The target is GDP-L-fucose synthase, an NADPH-dependent enzyme that makes the sugar donor GDP-L-fucose.

Target sequence: MNKDSKIYLAGHTGLLGSALLKRLKSEGYSNIVMRTHTELDLTRQESVDEFFKNEQPEYVFLCAGLTGGIIANKTYPATFMHTNIAIQDNVFEAVQKYGVQHLVFYGSSCVYPKNCPQPIKEEYLLTGEIEETSEAYAAAKIAGIIACKSYNNQYKTNRFIVLIPNSMYGPNDNFDLENSHVLSALIRRFYEAKTEGRNRITLWGSGNPRREFMFSDDVADASVFAMKNVERLQNTHYNIGTGIDYSIKELAEIIAKVVGFKGKIEWDTTRPDGIQRKLLDSSRFYSLEWKPFTAIKDGLKITYEWFKNIQKQ

The starting design was a 69-residue minibinder: NLFSFDTIDSLDEDNDKYSPFEQVLILLLKRAKKAMESDDDSDEETKKQRKQLFDILAKELDRFMERNS

This is the structural model for those sequences.
């Protein structure tokens, strides 16, 4: 991948896409093609075909997709399935048809069985039932992962790269309390408690479940690394994690300190806990001599400063 | 519905007349059916969600098959 290679960054305004845009620019890549949803609806086959025909990108980072929280996934499962499948099918067909050199596709850790050994290995895919709360989204992502492997196998190419990051956080994340993941929700709740002068906050569950979170800049770095080292990759998916998990209680304490909330943290144990642990085994990708570089506290500071600045506007 | 619960097993997901996405949708639909046939002690909500996934996957496969007809 040369500095003047034409790169299509699909989904450039989102959590991962914005981090990846920043990374590509900082490395001197100057030929980056981007489209808003209004300019290019990736669910429209003819529009996607015409875009690839006209622009002829050499490299693609497919960060675009429909994501949401538990409520959105339960309310609109058919929309989550169809939108993500349509984007993947339209883009993968165009990438193969117009001879794109390489595409990076992103799965999600929700593709893995709800009950599987920890840390989670890549070979656990399809060994059990996925979690019900995001089942349609996870199924669409599983389809994309398998489709990438199938294109490579059928056409005897290494065109499609598959990365499975664990839950991401960072600037440009979703902080809507109904649709955000736990870190974004905690940041917002502690911020509101502090600004309202509260001396206590009640969080749901025991705080005992453990989670691994990836700072978006680290996933962006892994993405560029994978694209530069495609000849070292097998036709398989790669877990992208830190190898370090935290209890929700530990994360709440870190976030309270970052935000400056001085009150008492209480736990409503009458509310159910989620899955007890979700830690990826990322040793397959680490064997390529890549590793994450952002400590959770530092990533949370950056994320909080971004969130705080958005609230002033 | 183009596909019923009882007819999906006759589809060969390895048949090269299907696109890569059609092949994977057939595979996932067969796995969803197998989950519905499970005689485990799952609760009513789990059984409902298994059926919902099957129905959604079946509808996606119908959309792919209709564009080729």
């Amino acid at each position: 991948m040369n500095k003047d290679s034409k790169i299509y960054l699909a989904g450039h305004t989102g959590l991962l896409g914005s981090a990846l845009l920043k990374r590509l620019k900082s490395e001197g890549y100057s030929n980056i093609v981007m489209r808003t949803h209004t300019e290019l609806d990736l669910t429209r086959q003819e529009s996607v075909d015409e875009f690839f025909k006209n622009e002829q990108p050499e490299y693609v980072f497919l960060c675009a997709g429909l994501t949401g929280g538990i409520i959105a996934n339960k309310t609109y499962p058919a929309t989550f399935m169809h939108t993500n499948i349509a984007i993947q099918d339209n883009v993968f067909e165009a990438v193969q048809k117009y001879g794109v050199q390489h595409l990076v596709f992103y799965g999600s850790s929700c593709v893995y069985p709800k009950n599987c050994p920890q840390p989670i290995k890549e070979e656990y895919l399809l060994t059990g039932e996925i979690e019900e709360t995001s089942e349609a989204y996870a199924a669409a992502k599983i389809a994309g992962i398998i489709a990438c492997k199938s294109y490579n196998n059928q056409y005897k190419t290494n065109r499609f790269i598959v990365l499975i990051p664990n839950s991401m956080y960072g600037p440009n994340d979703n902080f809507d309390l109904e649709n955000s993941h736990v870190l974004s929700a905690l940041i917002r709740r502690f911020y509101e408690a502090k600004t309202e002068g509260r001396n206590r906050i009640t969080l749901w569950g025991s705080g005992n479940p453990r989670r691994e979170f990836m700072f978006s800049d680290d996933v962006a770095d892994a993405s560029v690394f994978a694209m530069k080292n495609v000849e070292r990759l097998q036709n398989t998916h790669y877990n992208i994690g830190t190898g370090i998990d935290y209890s929700i209680k530990e994360l709440a304490e870190i976030i309270a300190k970052v935000v400056g909330f001085k009150g008492k943290i209480e736990w409503d144990t009458t509310r159910p806990d989620g899955i007890q642990r979700k830690l990826l085994d990322s040793s397959r990708f680490y064997s390529l001599e890549w590793k994450p570089f952002t400590a959770i506290k530092d990533g949370l500071k950056i994320t909080y400063e971004w969130f705080k600045n958005i609230q002033k506007q | 519905n183009l596909f019923s619960f009882d007819t999906i097993d006759s589809l060969d997901e390895d048949n090269d007349k299907y696109s890569p996405f059609e092949q994977v949708l057939i595979l996932l639909l067969k796995r969803a059916k197998k989950a519905m046939e499970s005689d485990d002690d799952s609760d009513e909500e789990t059984k409902k969600q298994r059926k919902q996934l099957f129905d959604i996957l079946a509808k996606e496969l119908d959309r792919f098959m209709e564009r080729n007809s």

The site lay mostly on target helices, spanning P77 to F92 and E135 to Q154, with L126, E129 and E132 in an adjoining loop. The binder met it with helices 2 and 3. All structures and binding outcomes here were computed, and none was measured. Each round was built on the running best and compared with it.

## Round 1: L53M

With L53M, in helix 3, predicted affinity fell. Leucine had packed against the target's E135, while methionine also reached M81, A136 and A139. The wider reach brought no benefit, perhaps because a flexible chain costs more to hold in place than a branched one.

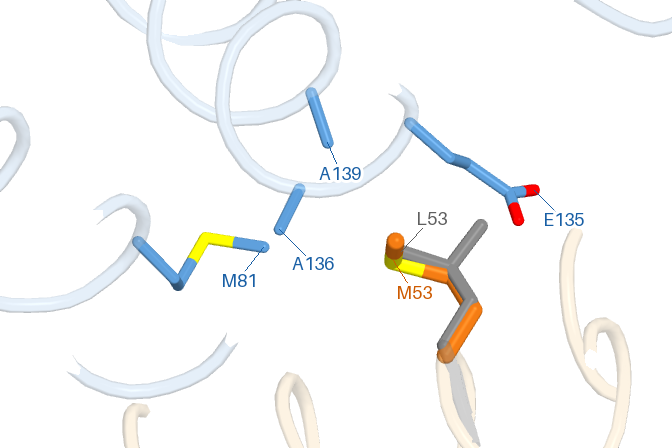
L53M near target M81, E135, A136 and A139, with the old side chain gray, the new one orange and target residues blue. Only one of the repeated predictions is pictured each time, with dashes for its possible hydrogen bonds; a bond that most other predictions lack is treated as absent in the text.

## Round 2: L53N

L53N was expected to be a weaker binder. Asparagine kept the packing on target E135 and added hydrogen bonds to that residue and to the E132 backbone. A polar group must shed water to form such bonds, and these may not have repaid the loss of leucine's nonpolar surface.

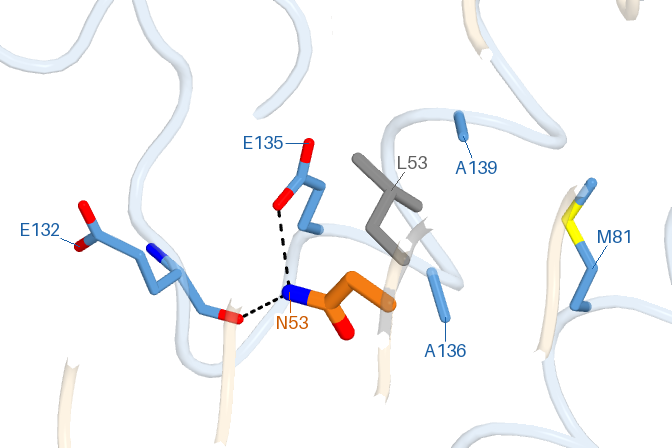
L53N beside target E132, E135 and A136.

## Round 3: L53Q

L53Q sent predicted affinity sharply down. The complex could not be modelled reliably, so there were no new contacts to examine. Taken with methionine and asparagine, glutamine suggested that the spot beside target E135 suited leucine's combination of shape and hydrophobicity.

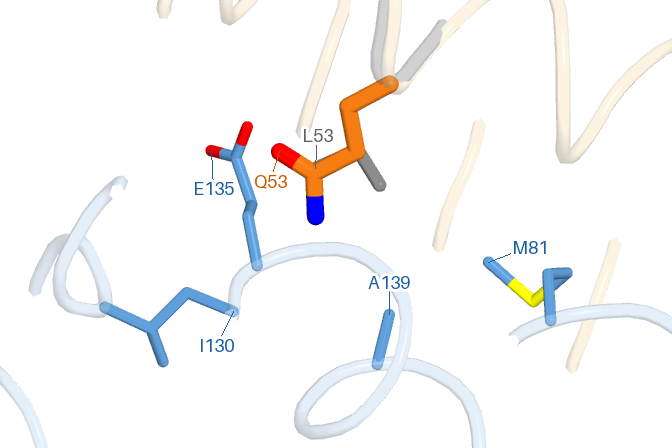
L53Q laid onto the earlier pose, near target M81, E135 and A139.

## Round 4: V24Y, L53R, R63D

The combination of V24Y, L53R and R63D was expected to be a much weaker binder. No trustworthy binding position emerged. In helix 2, V24 had rested against target A143 and I146, while in helix 3, L53 had touched E135 and R63 had hydrogen-bonded to H82. Added bulk, added charge or reversed charge could each have been responsible.

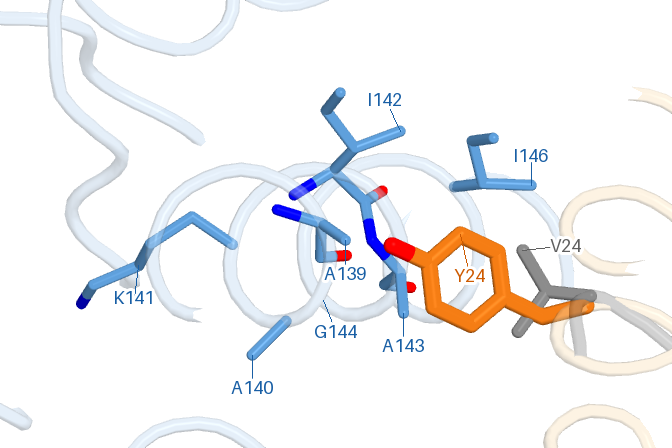
V24Y laid onto the earlier pose, near target I142, A143 and I146.

## Round 5: I56Q

Predicted affinity dropped steeply with I56Q. The helix 3 isoleucine had covered target P77, A78 and M81, and the glutamine variant's placement was too uncertain to interpret. That nonpolar patch probably offered an amide little in exchange for the water it would lose.

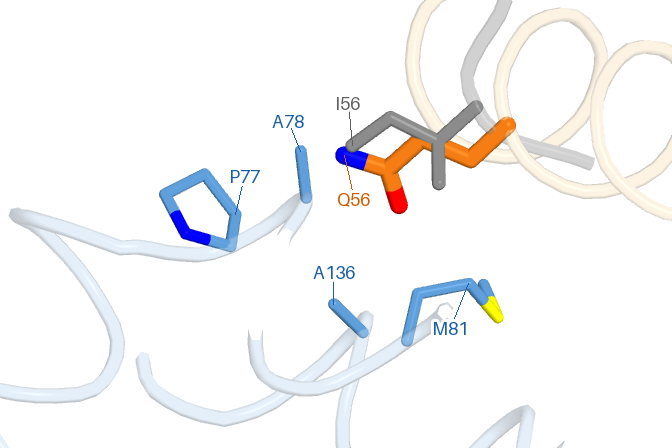
I56Q near target P77, A78 and M81.

## Round 6: Q49R

Q49R, in helix 3, raised predicted affinity and became the running best. Arginine packed against target E132, just as glutamine had, so the immediate contacts did not explain the gain. A positive charge near the acidic patch of E129, E132 and E135 was a plausible cause, and later models did show R49 forming salt bridges there.

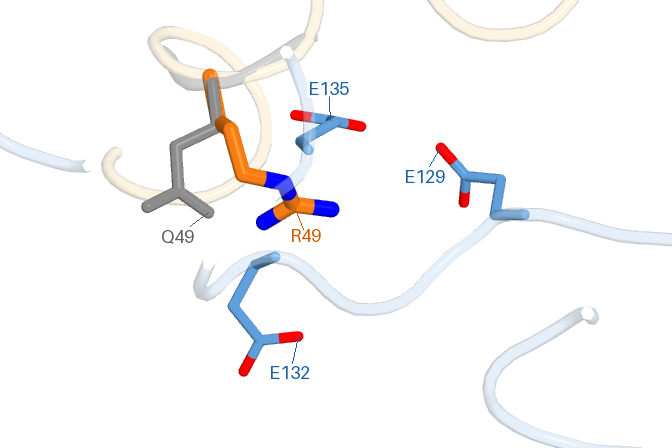
Q49R among target E129, E132 and E135.

## Round 7: L27E

After L27E, in helix 2, the design was expected to be a far weaker binder. Leucine had only grazed target I146, and glutamate made no lasting contact. Binder R67 gained a hydrogen bond to N90, but R31 lost its bond to the L126 backbone, and F21 and I56 each lost some packing. A charge at this hydrophobic edge may have shifted the whole binder.

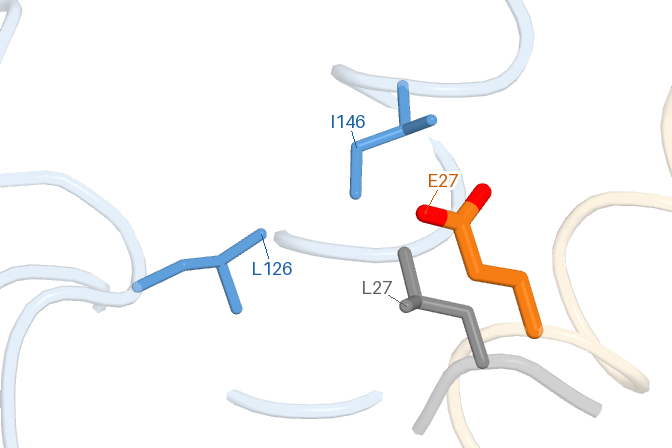
L27E near target L126 and I146.

## Round 8: V24W

V24W caused a large fall in predicted affinity. Valine had fitted against target A143 and I146, whereas tryptophan yielded no dependable model of the complex. The binder and target helices probably ran too close here to admit a large ring, which would also fit the tyrosine in round 4.

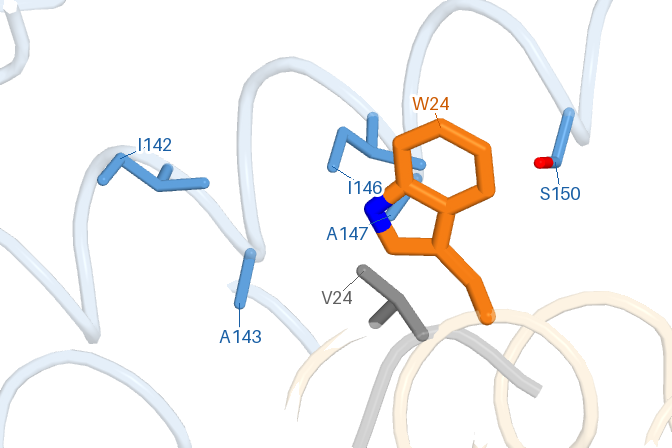
V24W laid onto the earlier pose, near target A143, I146 and A147.

## Round 9: E45K

E45K left predicted affinity essentially unchanged and was not kept. Neither side chain at this helix 3 position made steady contact with the target. The acidic patch was apparently too distant for the charge reversal to matter.

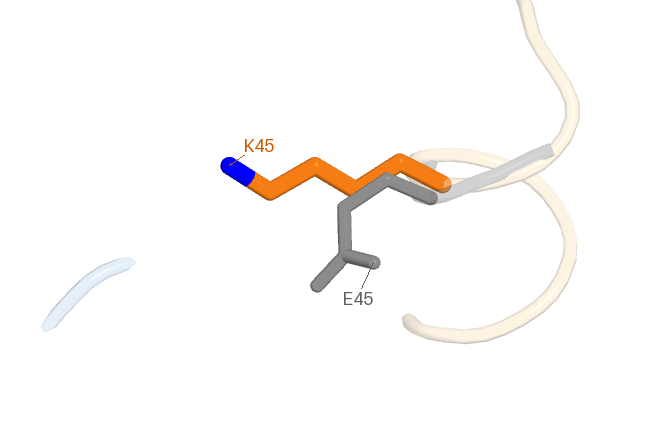
E45K, with no target residue close enough to draw.

## Round 10: F21M, V24A, R31H

With F21M, V24A and R31H together, all in helix 2, predicted affinity rose, and the three were carried forward. Methionine kept phenylalanine's contacts with target I85, Q88, D89, F92, A143 and A147, losing only G144. Alanine still touched A143 and I146. Histidine packed on L126 without arginine's hydrogen bond to its backbone.

Elsewhere, binder P20 gained contact with A147 and S150, and A35 with E129. Smaller side chains may have let the helix settle more snugly, but no single edit could be given the credit.

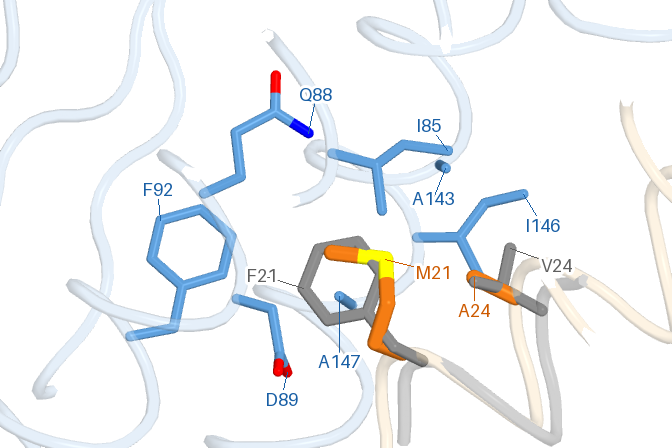
F21M and V24A against target I85, F92, A143, I146 and A147.

## Round 11: L27M, R49I, L57E

L27M, R49I and L57E together lowered predicted affinity. In the running best, R49 formed salt bridges with target E129 and E135, whereas isoleucine only brushed E132 and E135. M27 still packed on I146. In helix 3, E57 kept leucine's contact with M81 but put a charge against a nonpolar side chain. That mismatch and the lost salt bridges were both plausible causes.

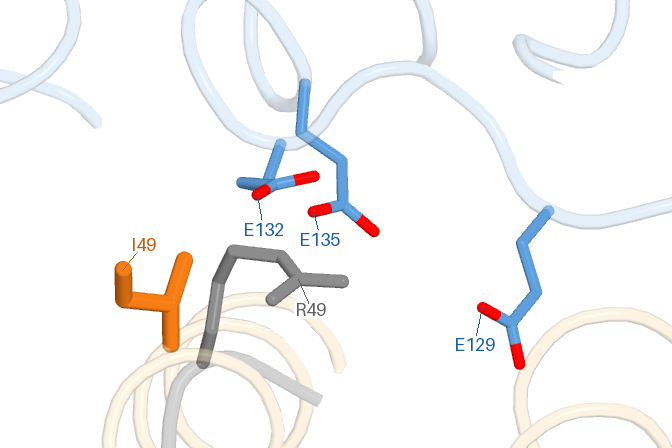
R49I near target E129, E132 and E135.

## Round 12: E60F

E60F, in helix 3, was expected to be a much weaker binder. Phenylalanine touched target M81, H82 and I85, as glutamate had, but could not hydrogen-bond to H82. The binder's I56, R63 and F64 also lost packing, although L25 and L28 gained some. The ring seemed to remove a useful polar link while disturbing its own helix's fit.

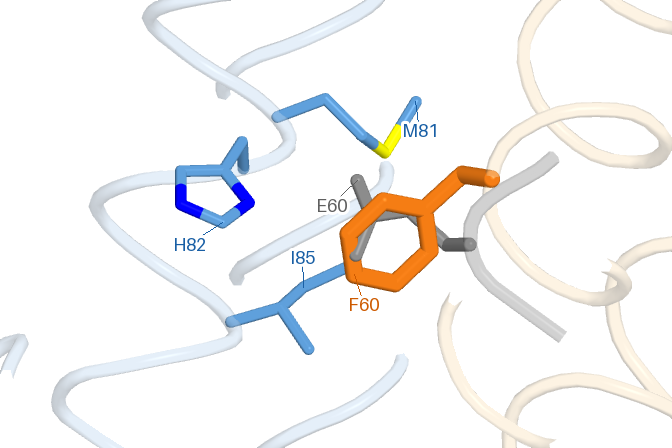
E60F against target M81, H82 and I85.

## Round 13: R49Y, I56K, R63E

Predicted affinity fell a long way with R49Y, I56K and R63E. Tyrosine traded arginine's salt bridges for a hydrogen bond to the target's I130 backbone. Lysine gained a salt bridge to E135 but lost contact with A78, bringing charge to the nonpolar patch. E63 no longer held H82, and binder R67 lost its salt bridge to D89. The new polar contacts apparently fell short of the losses, though the blame could not be divided.

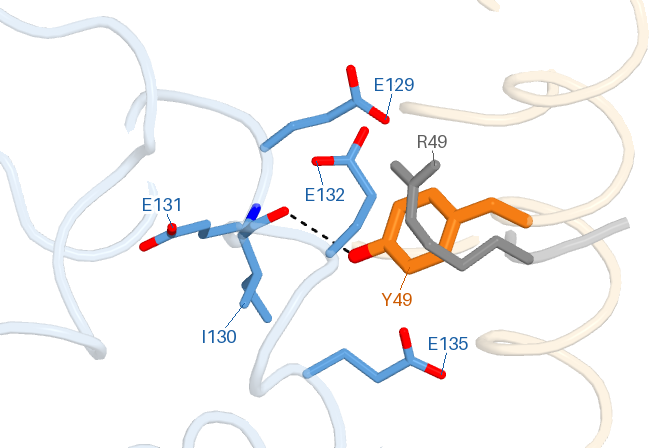
R49Y near target E129, I130, E132 and E135.

## Round 14: E60H

The E60H variant was expected to be a weaker binder. Histidine packed on target H82 and I85 but lacked glutamate's hydrogen bond and its contact with M81. As with phenylalanine, binder R63 stopped packing on H82. Both results suggested that glutamate's bond to H82 helped organize this region.

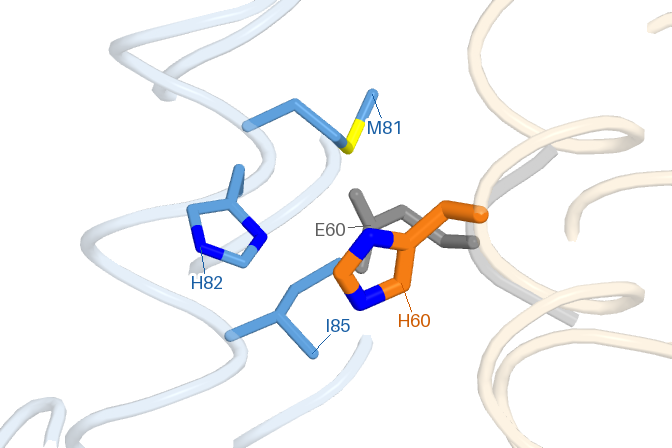
E60H beside target M81, H82 and I85.

## Round 15: F64L

Predicted affinity rose with F64L, in helix 3, making it the running best. Phenylalanine had touched target I85 and D89, while leucine touched only D89, and binder E60 lost its packing on M81. The contacts did not account for the improvement, though leucine may have relieved crowding.

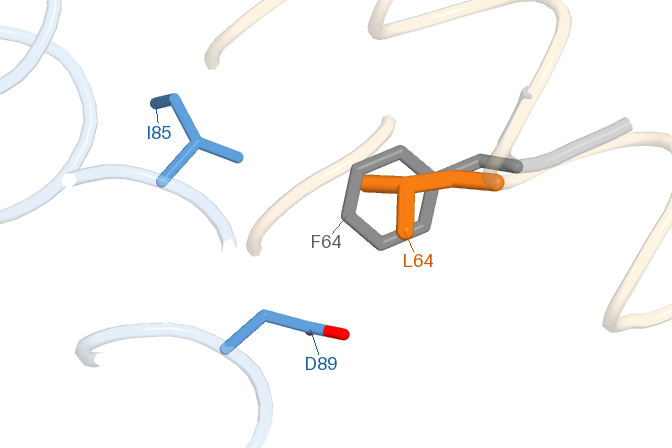
F64L near target I85 and D89.

## Round 16: A35M

A35M, in helix 2, made no appreciable difference to predicted affinity and was not kept. Both side chains touched target E129. Binder A24 gained contact with A147, and H31 a hydrogen bond to the G128 backbone, without evident benefit. This peripheral position seemed to tolerate either size.

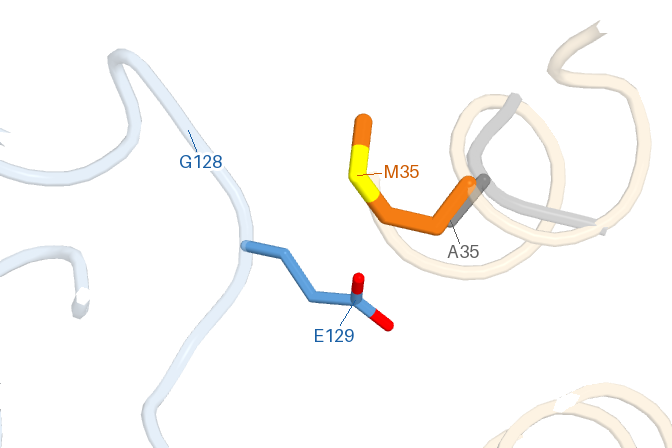
A35M beside target G128 and E129.

## The resulting design

The overall best came from round 15 and carried F21M, V24A, R31H, Q49R and F64L. It was expected to be a far stronger binder than the start, and its interface was modelled with confidence.

Final sequence: NLFSFDTIDSLDEDNDKYSPMEQALILLLKHAKKAMESDDDSDEETKKRRKQLFDILAKELDRLMERNS

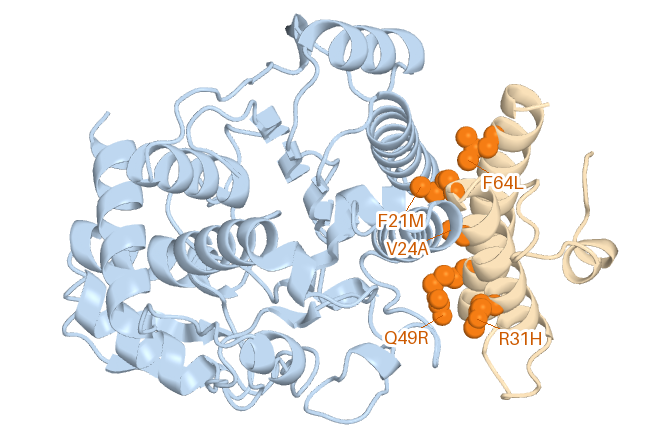
The whole final complex, with the target pale blue, the binder pale orange and side chains that differ from the start as orange spheres.

## What the target wants

The predictions favored a closely fitted, largely nonpolar center. On binder helix 2, that meant M21 between target I85, F92 and A147, a small residue at 24 against A143, and leucines at 27 and 28 beside I146 and I142. On helix 3, they favored L53 near E135, I56 over P77, A78 and M81, and leucine over phenylalanine at 64.

Around that center, they favored arginine at binder position 49, facing the target's acidic patch, and glutamate at 60, bonding to H82. Binder R50, R63 and R67 paired with E129, H82 and D89 respectively, though none was tested alone.

The predictions argued against large rings at binder position 24, rings at 60, an acid at 27 and polar replacements at 53 or 56. Extra contacts were no guarantee of higher predicted affinity when the side chain's shape or chemistry did not suit its surroundings.